# Reshaping a nanobody against a bacterial acyl-CoA thioesterase

Target, a bacterial acyl-CoA thioesterase: MKSPIYSHKIKTRYAETDKMGFIHHSVYLIYLEEARTLLWESIGYPYYKMEEEGYFVVVLSTNLEYKKPSFYGDILRIDILKIEDNGITFDYYYSIYNETKNYLSVFAKTRHAFLNSEKKLIRIPKNINEIVKKFI

Starting nanobody, numbered sequentially along the chain: QVQLQESGGGLVQPGGSLRLSCIASGRTLLVYRMGWFRQVPGKERTFVSGILSLSGIPYYVNSVKGRFTISRDRAKNTVYLQMNSLKPEDTAVYYCAAPSVLQIGRYWGQGTQVTVSS

The two are predicted to dock like this:
């Protein structure tokens, strides 16, 4: 059993649900973003520090597979499973486990790139890439 | 779109306190991570503090840890920055910010001046 790179737990809230009581599908993107933010904070190289150095991270694409719904009041565990370096782009792989109901809720992938201050695509900065290699 | 309005700046002596407020209107705060930046004339805006939109977990630049506290009132769509033990180097225009979910650009308020001097 492989340990995740990072895990983040959140208790869902009423405001996050649609009329059927399901967590709205778009809210899961925010859960993924929070997990990424906390990962880099825990490493000591948060996104705001990258930005001060002229490195800006953008999301190029997202793919989410909604296996089973989650509901108001559920405890969700967001796991960052893997980061893949593709050269100019890099990918995060996630699972979201519903701990309250004990099932895999969502499988996700996000693709990212760095921009410089002129909004041009650049390769993963060398210092950041050395950190990412530790999670391959 | 999100519109942001800061308030609570002013002149204060070293060691003093101020509480900044940022009221958001437009889209719900659930889709935007709120934070505070500051800008000294002639320099780029720099990060001060943020709060995660769903979990509410705060985070801070090292220079303000222990002195500044970010919090929010979801009912009022308002984020606060309590600034204690203020130093002259905290003098800046403070901006409330809400980055997009896709991290493309940010929504900014007009800023509020904080001046710490004798």
């Amino acid at each position: 059993m492989k340990s995740p790179i990072y895990s983040h737990k959140i208790k869902t809230r009423y405001a996050e649900t649609d009329k059927m009581g399901f967590i709205h599908h778009s809210v899961y993107l925010i859960y993924l973003e929070e997990a990424r933010t906390l990962l880099w904070e825990s490493i000591g190289y948060p996104y705001y520090k990258m930005e001060e150095e002229g490195y800006f991270v953008v999301v190029l694409s997202t793919n989410l597979e909604y296996k089973k719904p989650s509901f108001y009041g559920d405890i969700l565990r967001i796991d960052i499973l893997k980061i893949e370096d593709n050269g100019i782009t890099f990918d995060y792989y996630y699972s979201i486990y519903n701990e309250t109901k004990n099932y895999l809720s969502v499988f996700a992938k996000t693709r990212h790139a760095f921009l410089n201050s002129e909004k041009k695509l650049i390769r993963i900065p060398k210092n950041i890439n050395e950190i990412v290699k530790k999670f391959i | 779109q999100v519109q942001l309005q800061e308030s609570g700046g002013g002149l204060v002596q070293p060691g003093g306190s101020l509480r900044l407020s940022c009221i958001a209107s437009g889209r719900t705060l659930l889709v935007y991570r709120m934070g505070w930046f500051r800008q000294v004339p002639g320099k780029e805006r720099t990060f001060v503090s943020g709060i995660l939109s769903l979990s509410g977990i705060p985070y801070y630049v090292n220079s303000v840890k222990g002195r500044f506290t970010i919090s929010r009132d979801r009912a009022k769509n308002t984020v606060y920055l309590q600034m204690n033990s203020l130093k002259p180097e905290d003098t800046a225009v403070y901006y409330c910010a809400a980055p997009s979910v896709l991290q493309i650009g940010r929504y900014w308020g007009q800023g509020t001046q904080v001046t710490v001097s004798s």

Every structure and binding outcome described here was predicted by computation, and none was measured.

## CDR2 and the neighboring loops

The first candidate, Y59A in the nanobody's CDR2, was computed to be unfavorable relative to the starting design. It cut an aromatic ring back to a methyl group. Neither sequence could be placed reliably on the target, so no particular contact could be blamed. The starting design remained the parent, the best design so far and the one that received the next mutation.

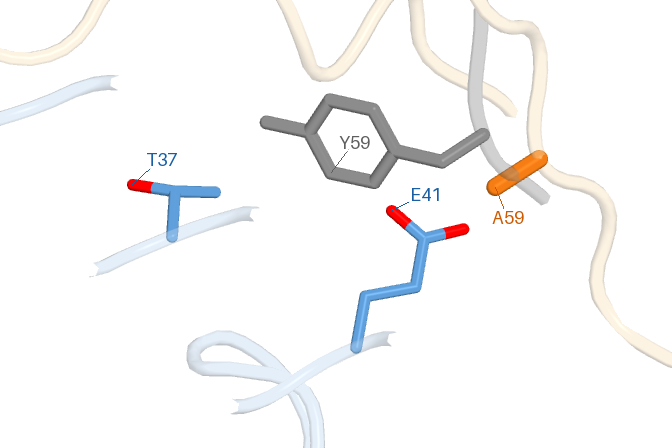
Y59A is shown with target Thr37 and Glu41, with the old side chain in gray, the new one in orange and target residues in blue. Dashes in these pictures mark polar contacts in a single prediction; the text counts only contacts that most of the models share.

I57Y, also in CDR2, was likewise computed to be unfavorable. A branched aliphatic side chain became a larger ring with a polar tip, but the binding mode stayed uncertain and offered no explanation. Ile57 was retained.

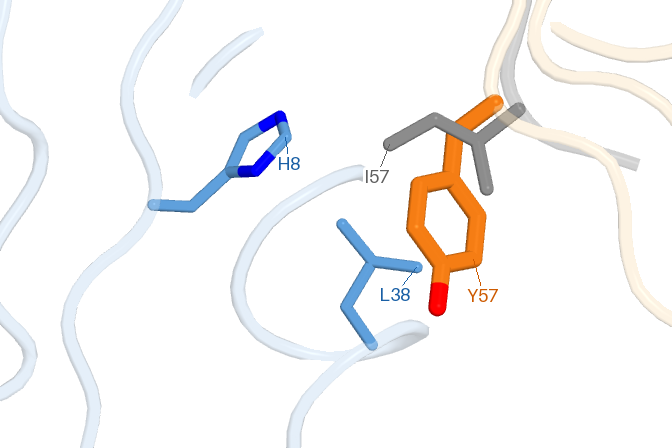
I57Y is shown with target His8 and Leu38.

Pairing L30F in CDR1 with S55P in CDR2 gave an unfavorable prediction. Phenylalanine adds bulk, while proline restricts the backbone and removes its amide hydrogen. With no dependable model of the complex, the cost could not be traced to either change, and both were dropped.

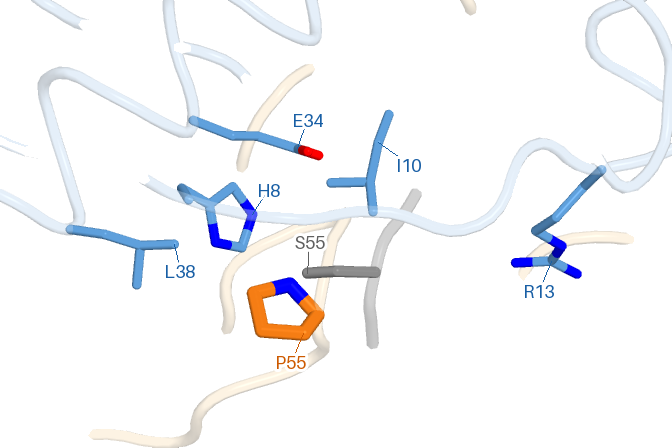
S55P is shown with target His8, Ile10, Arg13, Glu34 and Leu38.

G56D in CDR2, together with P99K in CDR3, was computed to be strongly favorable. The nanobody now settled into a well-defined position, where Asp56 formed a salt bridge with Arg13 on a target loop. Lys99 made no persistent contact with the target, although replacing a proline may have let CDR3 take a better shape. The salt bridge was the more visible change, but the mutations arrived together and neither could take sole credit. This candidate became the parent.

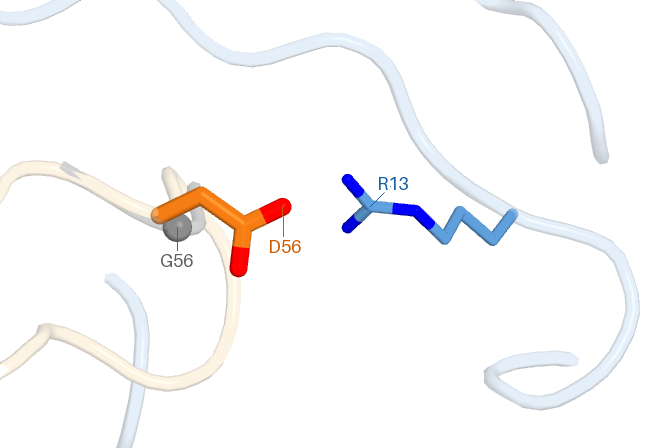
G56D is shown with target Arg13.

## Around target Ile30, Tyr31 and Glu34

Removing a CDR2 side chain with L54G was computed to be unfavorable. The parent's Leu54 made backbone hydrogen bonds to target Arg13 and Glu34, and it rested against target Glu16, Ile30, Tyr31 and Glu34. Glycine preserved the hydrogen bonds but gave up all of that packing. Having no side chain probably left the spot underfilled and the loop more flexible, and the parent stood.

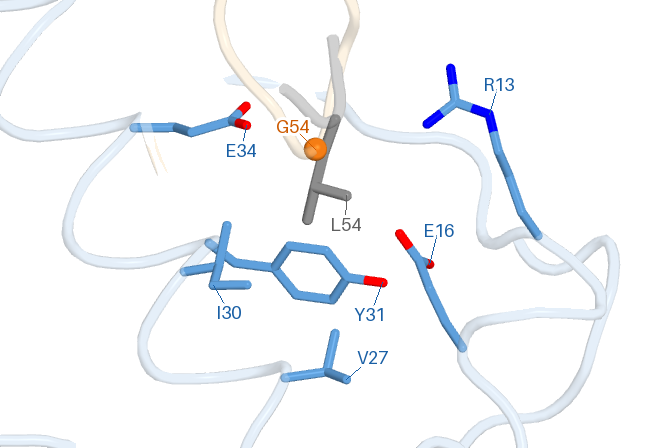
L54G is shown with target Arg13, Glu16, Ile30, Tyr31 and Glu34.

For Y32K in CDR1 combined with L54Y, the computed effect was strongly unfavorable. In the parent, Tyr32 lay against target Ile30 and Glu33, while Leu54 occupied its site beside target Tyr31. The candidate no longer had a reliable placement. Lysine could in principle pair with Glu33, but it lacks a flat ring for packing, and tyrosine may have been too large for position 54. Either or both could have been responsible, and neither was kept.

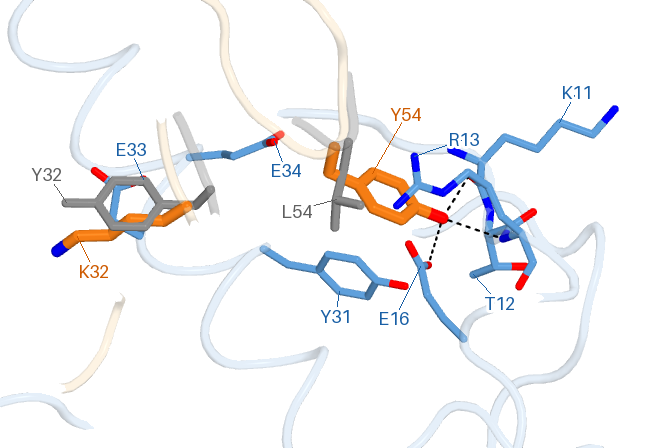
L54Y and Y32K are shown with target residues including Arg13, Glu16, Tyr31, Glu33 and Glu34.

S55V on its own was computed to be highly unfavorable. The nanobody's Ser55 had hydrogen-bonded to target Glu34 through both its backbone and its side chain, and with valine the binding mode became uncertain. Valine has no hydroxyl to offer a carboxylate, and its branching may also have crowded the backbone interaction. Serine stayed.

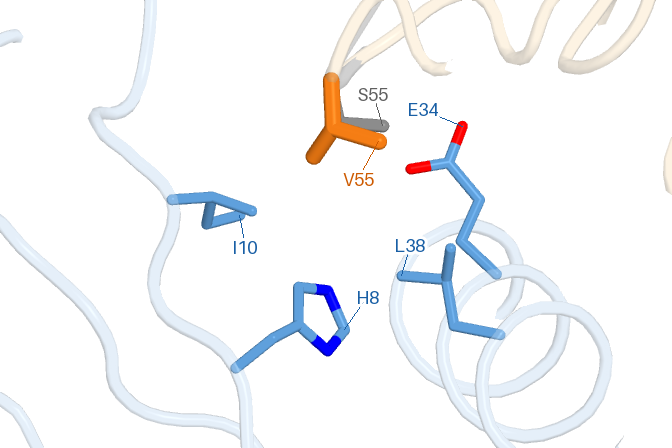
S55V is shown with target His8, Ile10, Glu34 and Leu38.

The candidate carrying L30I and D56Y was computed to be roughly neutral. The nanobody's Leu30 had only grazed target Ser26 and Ile30, and isoleucine made similarly faint contact with target Glu16 and Ile30. Tyr56 packed against target Arg13 in place of the salt bridge, as aromatic rings often do with arginine.

Elsewhere, the nanobody's Arg33 gained a salt bridge to target Glu33. Packing was lost between its Tyr32 and target Ile30, its Leu54 and target Glu34, and its Arg74 and target Arg13. These gains and losses may have offset one another, which suggested that the Asp56 salt bridge was not indispensable. The parent was unchanged.

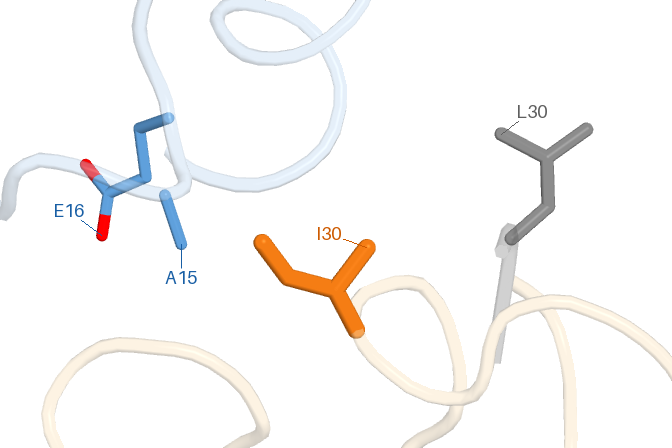
L30I is shown with target Ala15 and Glu16, with the old binder laid onto the new pose.

Y32H was computed to be unfavorable. Histidine touched target Ile30 and Glu33 just as tyrosine had, and the nanobody's Arg33 again picked up a salt bridge to Glu33, so the contacts did not account for the decline. Possibly the smaller, more polar ring covered the target's isoleucine less well. The mutation was discarded.

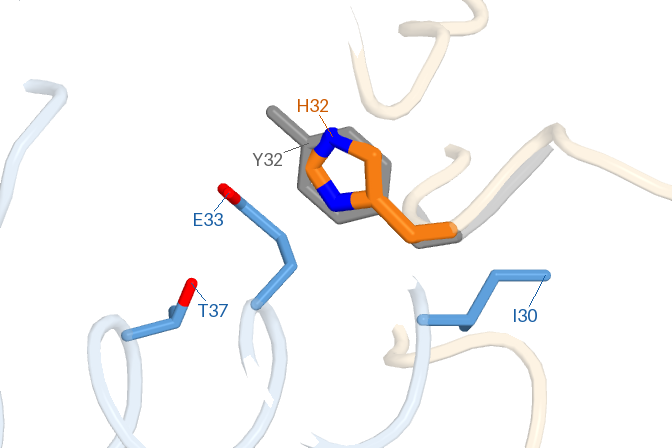
Y32H is shown with target Ile30, Glu33 and Thr37.

Shortening leucine to alanine with L54A was computed to be favorable. Ala54 kept the backbone hydrogen bonds to target Arg13 and Glu34 and still packed against target Tyr31, while leucine's packing with Glu16, Ile30 and Glu34 disappeared. Fewer contacts thus gave a better prediction. Taken with the glycine result, this suggested a tight site where a methyl group supplied useful packing without pressing a bulky hydrophobic group against glutamates. The candidate became the new parent.

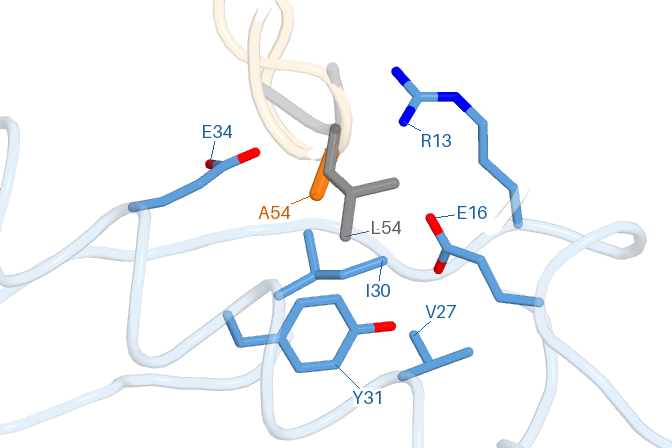
L54A is shown with target Arg13, Glu16, Ile30, Tyr31 and Glu34.

L30F with A54N produced a strongly unfavorable prediction. Phe30, like the leucine before it, only brushed target Ser26 and Ile30. Asn54 retained the backbone hydrogen bonds and the Tyr31 contact, and it added packing against target Ile10 and a hydrogen bond to target Glu16. Nothing in these contacts explained so large a decline. Burying a polar amide in a confined site may have cost more than the new bond returned, but the effect of Phe30 could not be separated out. The parent kept Leu30 and Ala54.

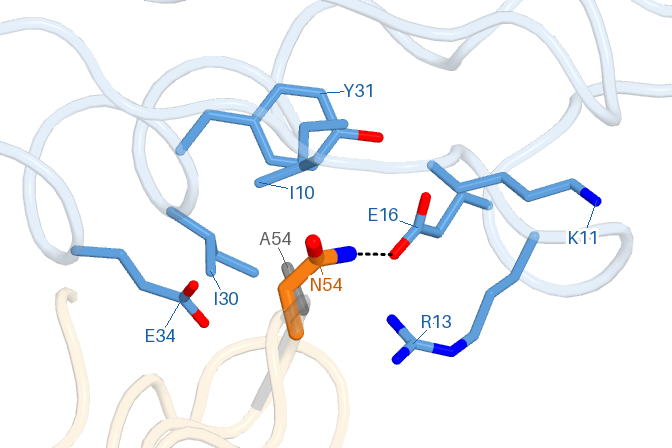
A54N is shown with target residues including Ile10, Arg13, Glu16, Tyr31 and Glu34.

Placing a positive charge in CDR1 with Y32R was computed to be unfavorable. Arginine held on to target Ile30 but lost tyrosine's packing against target Glu33, and it formed no salt bridge in exchange. Together with the histidine result, this suggested that the site valued a broad aromatic ring more than a possible charge pair. Tyr32 remained.

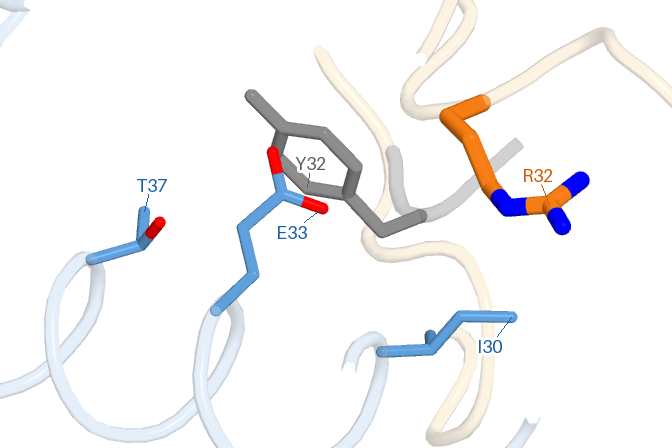
Y32R is shown with target Ile30, Glu33 and Thr37.

S55I was computed to be very unfavorable and was not carried forward. As with valine, the serine that had hydrogen-bonded to target Glu34 was gone and the nanobody could not be positioned with confidence. Both branched hydrophobic replacements therefore pointed to a need for a small hydrogen-bond donor, although they could not separate the lost hydroxyl from the added bulk.

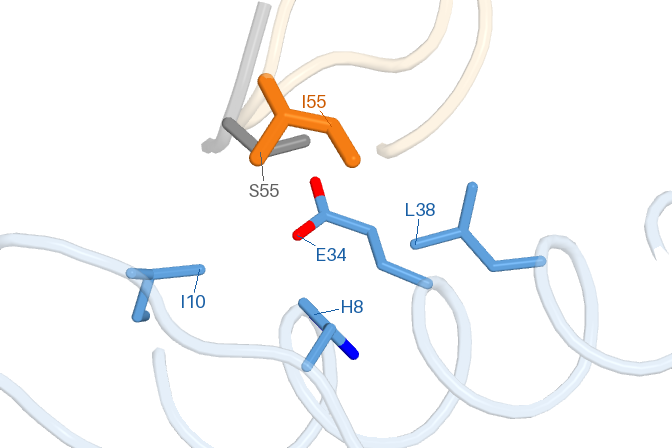
S55I is shown with target His8, Ile10, Glu34 and Leu38.

## From target Leu38 to Glu51, and the CDR1 edge

Y59F, which removed only a hydroxyl group from CDR2, was computed to be favorable. Tyr59 had packed against target Glu41 and Tyr48, whereas Phe59 lay against Glu41 and Leu38. The hydroxyl had made no hydrogen bond to the target, and losing it probably let the ring settle against the nonpolar leucine. The earlier alanine result was consistent with a ring being useful here, though it came from a design with no clear binding mode. Phe59 entered the parent.

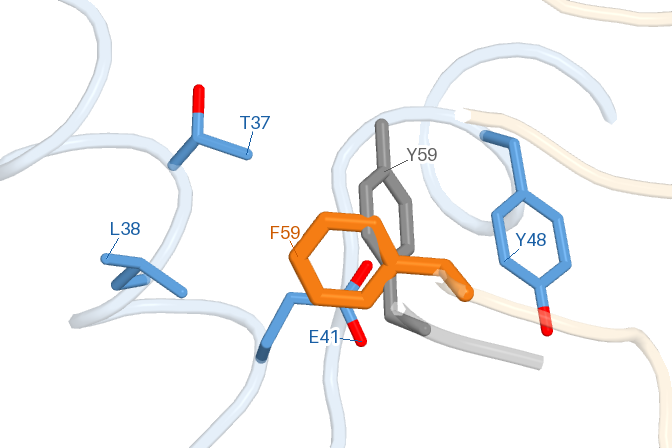
Y59F is shown with target Thr37, Leu38, Glu41 and Tyr48.

In CDR3, R106Y was computed to make essentially no difference. Arg106 had formed a salt bridge with target Glu51, and tyrosine replaced it with a hydrogen bond and packing against the same residue. The two ways of engaging this glutamate appeared comparable, and the parent kept arginine.

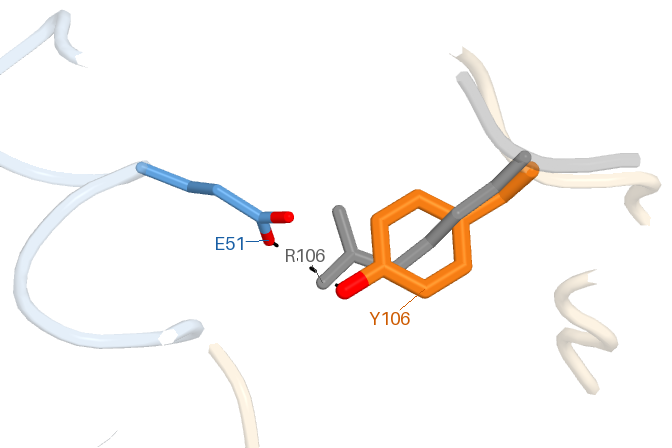
R106Y is shown with target Glu51.

Combining L29F in CDR1 with S100A in CDR3 was computed to be favorable. The nanobody's residue 29 only skimmed target Ile30, whether as leucine or as phenylalanine, and residue 100 had no lasting target contact as either serine or alanine. Direct contacts therefore did not explain the gain. One or both mutations may have steadied the loops from within, and the two were carried forward together.

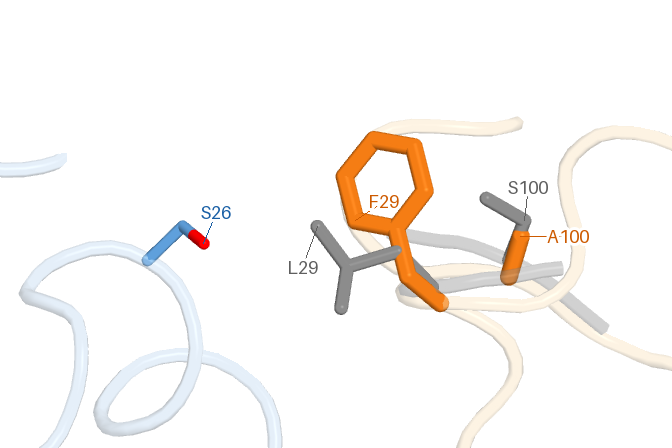
L29F and S100A are shown with target Ser26.

## The assembled interface

That candidate was the best design overall. It carried L29F, L54A, G56D, Y59F, P99K and S100A, had a confidently predicted interface, and was computed to be far more favorable than the starting nanobody.

Final sequence: QVQLQESGGGLVQPGGSLRLSCIASGRTFLVYRMGWFRQVPGKERTFVSGILSASDIPFYVNSVKGRFTISRDRAKNTVYLQMNSLKPEDTAVYYCAAKAVLQIGRYWGQGTQVTVSS

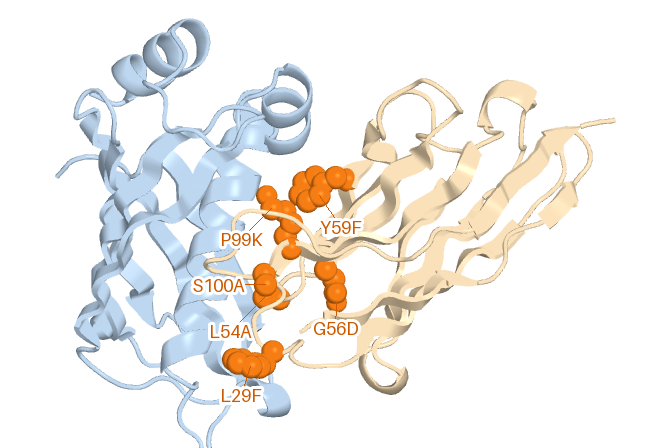
The whole final complex is shown with the target in pale blue, the nanobody in pale orange and the side chains that differ from the start as orange spheres.

## What this target wants from a binder

The predictions favored an interface centered on CDR2, with nanobody residues 53 to 55 making backbone hydrogen bonds to target Glu34, and residue 54 making one to Arg13 as well. Position 55 was best left as serine, whose hydroxyl also engaged Glu34. Position 54 did best with alanine, which in the final model fitted against target Ile10 and Tyr31. Asp56 paired with target Arg13, although tyrosine was tolerated there alongside L30I.

Around this polar core, the models favored nonpolar and aromatic packing. The nanobody's Leu52, Ile57 and Phe59 gathered on target Leu38, with phenylalanine preferred to tyrosine at 59. Its Tyr32 covered target Ile30 and Glu33 and, in the final model, also hydrogen-bonded to Glu33. Several positions that were never varied added further contact: the nanobody's Phe47 met target Tyr48, its Val101 met Leu29 and Ile30, its Leu102 met Val59, and its Ile104 met Val58. Target Glu51 ended in salt bridges with the nanobody's Lys99 and Arg106, though tyrosine served about as well at 106.

The predictions argued most clearly against branched hydrophobic residues at 55, glycine at 54, and histidine or arginine at 32. Tyrosine or asparagine at 54 and lysine at 32 were also suspect, but were seen only in paired mutations. Overall, the models favored a small, close-fitting CDR2 tip flanked by aromatic rings, and extra contacts alone did not signal better predicted binding.